Review of a minibinder designed against Ribonuclease 3

The starting design was an 85-residue minibinder that laid two helices against Ribonuclease 3 from Rhodospirillaceae. No experiment stands behind the structures or outcomes described here; all are computed predictions.

Target sequence: MKSNSINLSVLSNILYHKFKNIEVLRQAITHASASSRTWNAYERLEFLGDRVLALIVAEQLLERFPREREGAIAKRHVNLVRCEALAKVARTIHLGKFLILSKGEENAGSRNSNTILSDAMEAVIGALHFDGGIEAARRFVRVEWNKLLEVDLIPPQDPKTTLQEWAQSHKLALPHYTITDQSGPAHSPQFTVQVIVDGYEPSIGVGRSKRSAEQSAAAKLIKLVSE

Starting binder sequence: MTEDEVFELLAKQRERFVEELFPEDSDEEELESVLAIFREIVDQIERRFENGNGDPELFDEFFEELAESSPEELEELFEKYFKKR

Here is the predicted structure of the unmutated complex.
């Protein structure tokens, strides 16, 4: 049987930080179910880590997207610090294997729970900050969140709405959509739709419904005007 | 290569080694050794960028070779690129 000290050493190396007080790391991976005292579990470190992560991600977003307005940055920020993003990073570093859980929580599958993984991930970030300061936390977050910053996690706005807003911002007439073809059997139709904006070549979209074909056409025209 | 690009590539390679070495019956001592080398690599990268010695050609060569390396080759690779002065 391997000792708890060797498991914490592995986790410490995953976190790129040699802890001055290893018990801070042990606290960060201890679920309340496994501790008779709340201050020995991860909730207090989670509180700190939530704020630390939010700060570091905000810094990275401003550096990476210097021309985006605050509203767009805020939408990206929400996606990067939400439960799903934290759980994804936790799974990438195999944090679940290190969690200290009661037998009841273990049997319930809590080691793979997105909520528990997210909370523990924030607690680990809090532990890094508490033990090593902001630079220790920033190092870890920079390494592990950088890939997430490249992916646009904000769902694209409805292409028809986006094209309409673009046309209005350029003082153009509203986009005009026309069905140019409808084929296929009645139970599985295919629509071809053309969208026209004054001053630009028409774009063609195809879809199984009129709406999806319009969305496709709008998306293509947006791509052309964004060149 | 920028510092962010270097860390992105490093994280990707570490993830590959961890996935290879982190099955249920893996040798925890080998995993610990590999992860400790990655921690030292991070230290060396940070020192080089802090000192203005971020040498993009060094990192290009390192990552090309790292991408082809196995866990057993990692310590030798680290010594080749980071311990020689």
């Amino acid at each position: 049987m391997k000792s708890n000290s060797i498991n914490l050493s592995v986790l410490s190396n995953i976190l790129y930080h040699k802890f001055k007080n290893i018990e801070v790391l042990r606290q960060a991976i201890t679920h309340a179910s496994a501790s008779s005292r709340t201050w020995n579990a991860y909730e207090r470190l989670e509180f700190l880590g939530d704020r630390v992560l939010a700060l570091i991600v905000a810094e990275q977003l401003l550096e990476r997207f210097p021309r985006e307005r605050e509203g767009a940055i805020a939408k990206r920020h929400v996606n990067l610090v939400r439960c799903e993003a934290l759980a994804k990073v936790a799974r990438t570093i195999h944090l679940g294997k290190f969690l200290i859980l009661s037998k009841g929580e273990e049997n319930a599958g809590s080691r793979n729970s997105n909520t528990i993984l997210s909370d523990a991930m924030e607690a680990v970030i809090g532990a890094l900050h508490f033990d090593g300061g902001i630079e220790a936390a920033r190092r870890f977050v920079r390494v592990e969140w950088n890939k997430l910053l490249e992916v646009d996690l904000i769902p694209p706005q409805d292409p028809k709405t986006t094209l309409q807003e673009w046309a209005q911002s350029h003082k153009l007439a509203l986009p005009h959509y026309t069905i140019t073809d409808q084929s296929g059997p009645a139970h599985s139709p295919q629509f071809t739709v053309q969208v026209i904006v004054d001053g630009y070549e028409p774009s063609i979209g195809v879809g199984r419904s009129k709406r999806s074909a319009e969305q496709s056409a709008a998306a293509k025209l947006i791509k052309l005007v964004s060149e | 290569m920028t510092e962010d690009e270097v860390f992105e590539l490093l994280a990707k390679q570490r993830e590959r080694f961890v996935e290879e070495l982190f099955p249920e019956d893996s040798d925890e001592e080998e995993l610990e050794s590999v992860l400790a080398i990655f921690r030292e690599i991070v230290d060396q990268i940070e020192r080089r960028f802090e000192n203005g010695n971020g040498d993009p050609e060094l990192f290009d060569e390192f990552f090309e070779e790292l991408a082809e390396s196995s866990p057993e080759e990692l310590e030798e690779l680290f010594e080749k690129y980071f311990k020689k002065r």

The binder's first helix ran from the target's R142 and V143, past Y16 and E144, to H94, K97 and F98. Its second helix followed the target's S9, V10, N13 and I14 and reached R139 with acidic side chains. Each variant made one replacement in the template, meaning the best design up to that point, and was compared with it.

The first variant was R14Y. The binder's R14 hydrogen-bonded to the target's Y16 and I14 backbone, lay against Y16, and formed a salt bridge with E144. Predicted binding was diminished. The variant could not be placed on the target with confidence, so its contacts are unknown, but tyrosine lacks the charge to pair with E144. Arginine stayed.

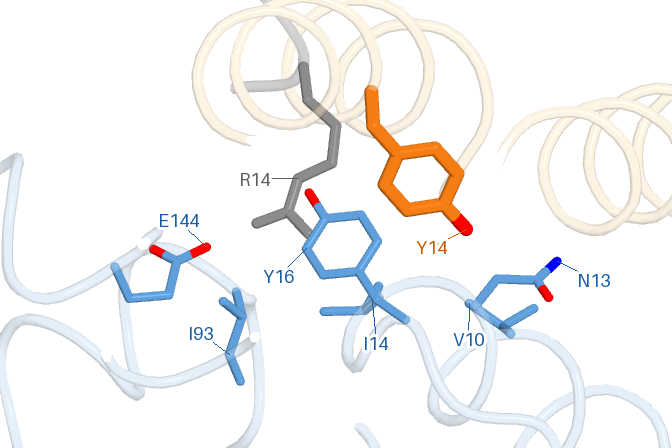
R14Y is shown near the target's I14, Y16 and E144, with the old side chain in gray, the new one in orange and target residues in blue. Throughout, dashed lines are the polar contacts of just the one model drawn; a bond that most other predictions lack is treated as absent in the text.

V42W changed a valine on the second helix that rested against the target's Y16 and R139. With this replacement, binding was computed to go down. No reliable pose emerged, and the indole may simply have been too large for the space. Valine was retained.

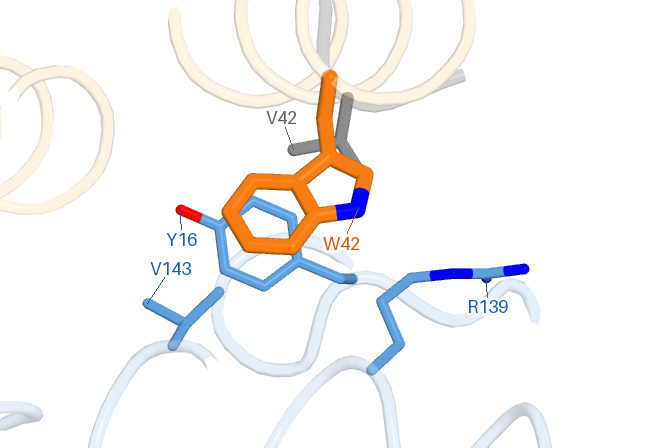
V42W is shown with the target's Y16, R139 and V143.

E32N replaced a glutamate that hydrogen-bonded to the target's S9 and touched V10. The binder was predicted to hold the target far more avidly. N32 kept those contacts, settled against S9 and added a hydrogen bond to N13. Elsewhere, the binder's E15 paired with the target's K147, R14 reached I14, and V42 reached V143. A short amide that both donates and accepts hydrogen bonds probably suited this neutral, polar patch better than a long carboxylate. This variant became the template.

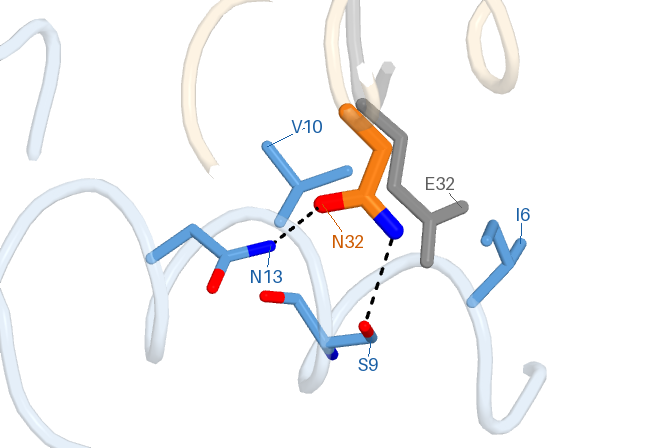
E32N is shown with the target's I6, S9, V10 and N13.

R14A truncated the binder arginine that engaged the target's I14, Y16 and E144. Modelled affinity decreased sharply. The complex had no dependable pose, and the replacement was dropped. Since neither an aromatic ring nor a methyl group could stand in, the position likely needed arginine's combination of reach, charge and hydrogen-bond donors.

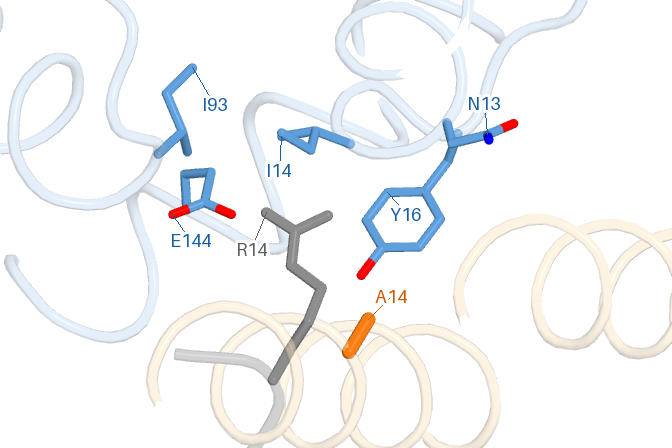
R14A is shown near the target's I14, Y16 and E144.

F38Y added a hydroxyl to a binder phenylalanine that only grazed the target's Y16. The predicted complex was much looser than the template's. Y38 lay more fully against Y16, and the binder's V18 regained contact with H94, but R14, V42 and E46 lost packing against the target's I14, V143 and R139, respectively. Accommodating the hydroxyl may have disturbed the surrounding fit. Phenylalanine remained.

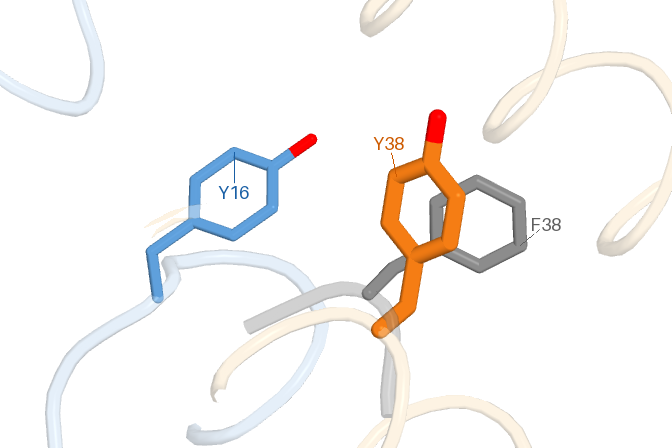
F38Y is shown beside the target's Y16.

E28D shortened a binder glutamate that leaned on the target's I6. The prediction was rough parity in affinity with the template. D28 merely brushed I6, N7 and V10, and the binder's V42 slipped off V143, suggesting that these contacts contributed little. The template was unchanged.

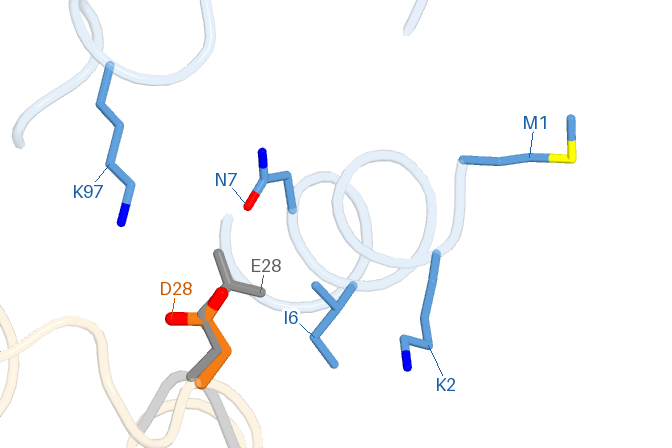
E28D is shown near the target's I6 and N7.

L35M exchanged a binder leucine seated on the target's N13 and I14. Predicted binding was enhanced. Methionine touched the same residues, while the binder's N32 gained backbone-mediated hydrogen bonds with V10 and N13, and V18 met H94. The binder's R14 lost its contacts with I14, and D4 its packing against N146. The flexible, unbranched side chain may have let the second helix sit more comfortably. M35 joined N32 in the template.

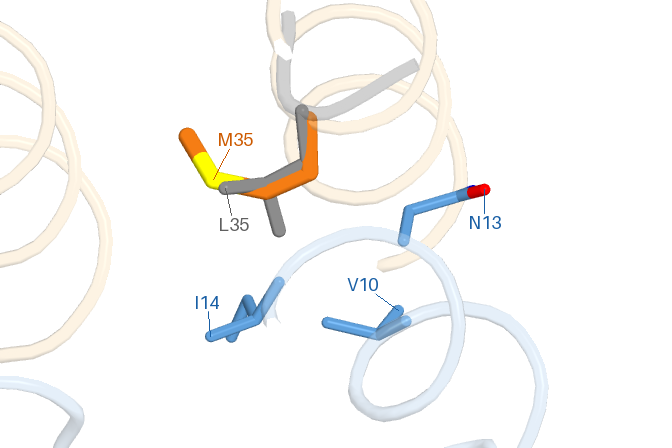
L35M is shown with the target's V10, N13 and I14.

V42A trimmed the binder valine lying against the target's Y16 and R139. Binding was expected to go down. Alanine reached only Y16, the binder's E46 lost packing against R139, and E3 lost its salt bridge to R142, although R14 recovered its hydrogen bond to the I14 backbone. Together with the tryptophan result, this suggested a site for a medium-sized side chain, and valine stayed.

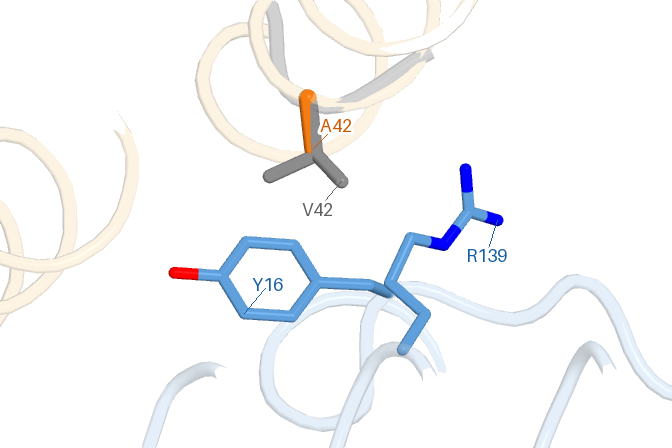
V42A is shown with the target's Y16 and R139, the old binder laid onto the new pose.

A36Q lengthened a binder alanine that scarcely reached the target's N13. In the model, the binder held the target about as well as before. Glutamine rested against N13 without forming a hydrogen bond, and the added contact apparently offered little. It was not adopted.

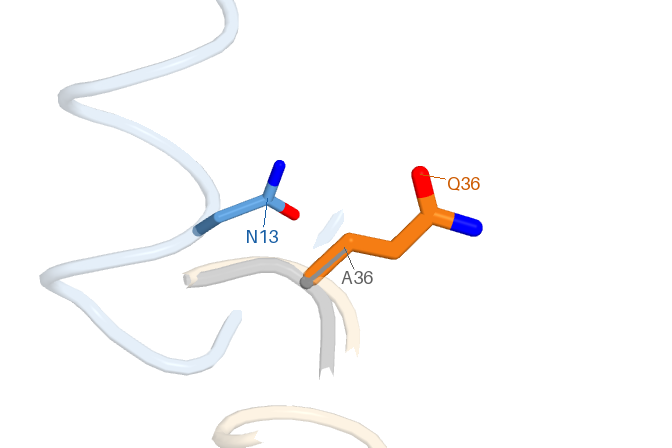
A36Q is shown beside the target's N13.

V18L enlarged a valine on the first helix that touched the target's H94. Computed affinity increased greatly relative to the template. Leucine packed against the target's I14 instead, and the binder's R14 regained its hydrogen bond to that residue's backbone. The extra reach probably allowed better burial of a hydrophobic side chain that the binder's M35 also covered. L18 was carried forward with N32 and M35.

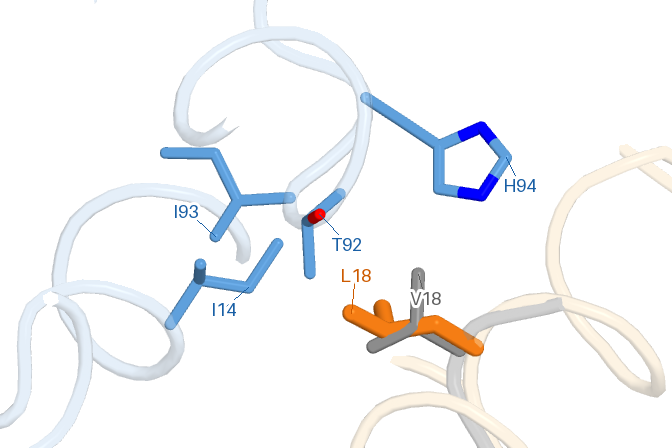
V18L is shown with the target's I14, T92, I93 and H94.

F22L replaced a binder ring that lay across the target's H94, K97 and F98. The modelled complex was about as tight as the template's. Leucine kept H94 and K97 but missed F98. The binder's E3 and F7 gained packing on R142 and L18 on I93, while R14 lost packing on Y16 and E15 its salt bridge to K147. These shifts may have offset one another, and the template kept phenylalanine.

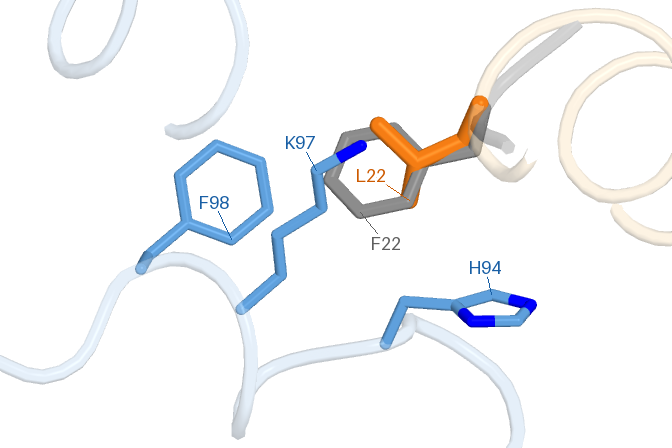
F22L is shown with the target's H94, K97 and F98.

R39L removed a binder arginine that hydrogen-bonded to the target's N13 and stretched along Y16, H17 and K18. The variant was predicted to show little change in affinity. Leucine retained Y16 and K18, and the binder's F7 picked up R142. Nonpolar contact seemed sufficient here, but with no advantage the replacement was set aside.

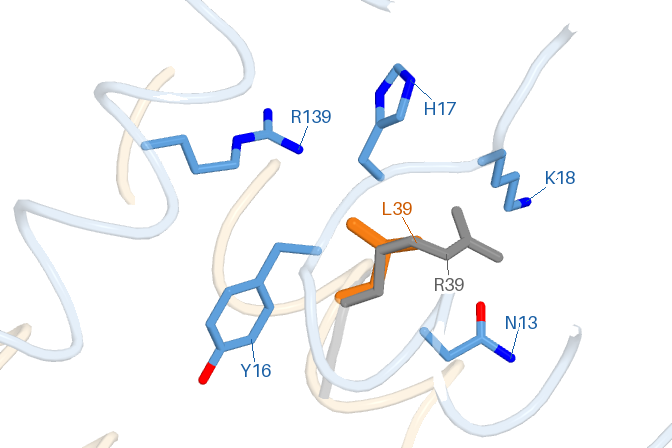
R39L is shown with the target's N13, Y16, H17 and K18.

E46D shortened a binder glutamate that both packed against the target's R139 and formed a salt bridge with it. Predicted binding was essentially preserved. Aspartate kept the salt bridge without the packing, and the binder's F7 touched R142. Charge pairing probably mattered more than length. The template stood.

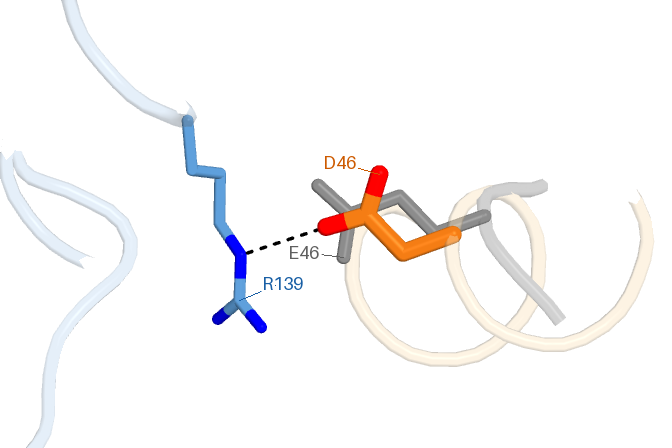
E46D is shown beside the target's R139.

L31A cut back a binder leucine resting on the target's V10. Binding was computed to stay roughly flat. Alanine still touched V10, while the binder's E3 and F7 gained contact with R142 and L18 with I93. Leucine's bulk appeared dispensable, though it remained in the template.

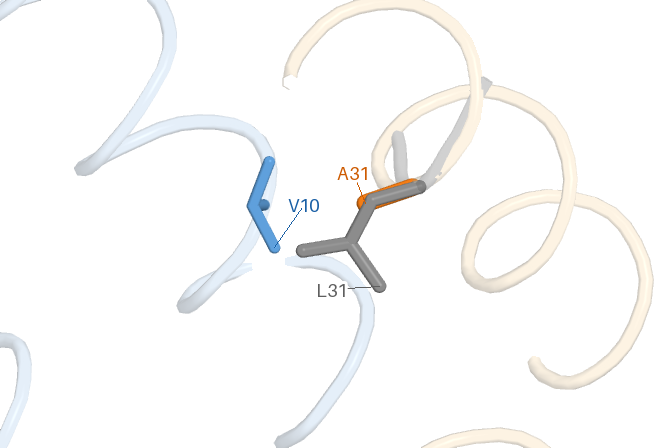
L31A is shown beside the target's V10.

F7Q replaced a phenylalanine on the first helix that covered the target's V143. The binder was predicted to hold the target far less avidly. Glutamine still touched V143, but the binder's E3 lost its salt bridge to R142. A polar amide was probably a poor substitute for a broad nonpolar ring over valine, and it was not kept.

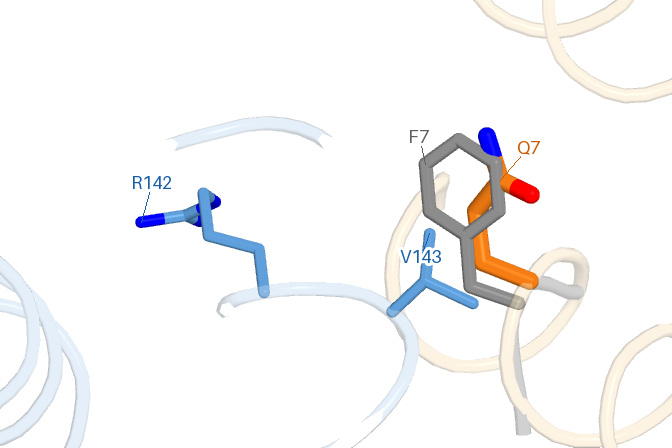
F7Q is shown with the target's R142 and V143.

The best design overall combined E32N, L35M and V18L. It was predicted to bind far better than the starting design, with a confidently modelled interface.

Final binder sequence: MTEDEVFELLAKQRERFLEELFPEDSDEEELNSVMAIFREIVDQIERRFENGNGDPELFDEFFEELAESSPEELEELFEKYFKKR

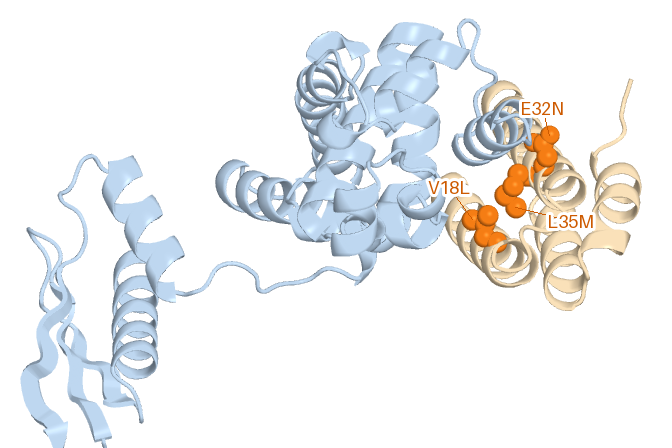
The whole final complex is shown with the target in pale blue, the binder in pale orange and the side chains that differ from the start as orange spheres.

On this target, the predictions favor a binder that covers I14 with flexible or far-reaching hydrophobic side chains, here L18 and M35, and offers a short amide, N32, to the target's S9 and N13. They favor keeping the binder's R14 against the target's Y16 and E144, F7 over V143, and a valine-sized residue at binder position 42 against Y16 and R139. Either acid served at binder position 46 opposite R139, and positions 22, 28, 31, 36 and 39 tolerated the replacements tried. The changes to avoid, by these predictions, are losing the arginine at binder position 14, putting a polar amide at 7, adding a hydroxyl to F38, and making 42 either very large or very small.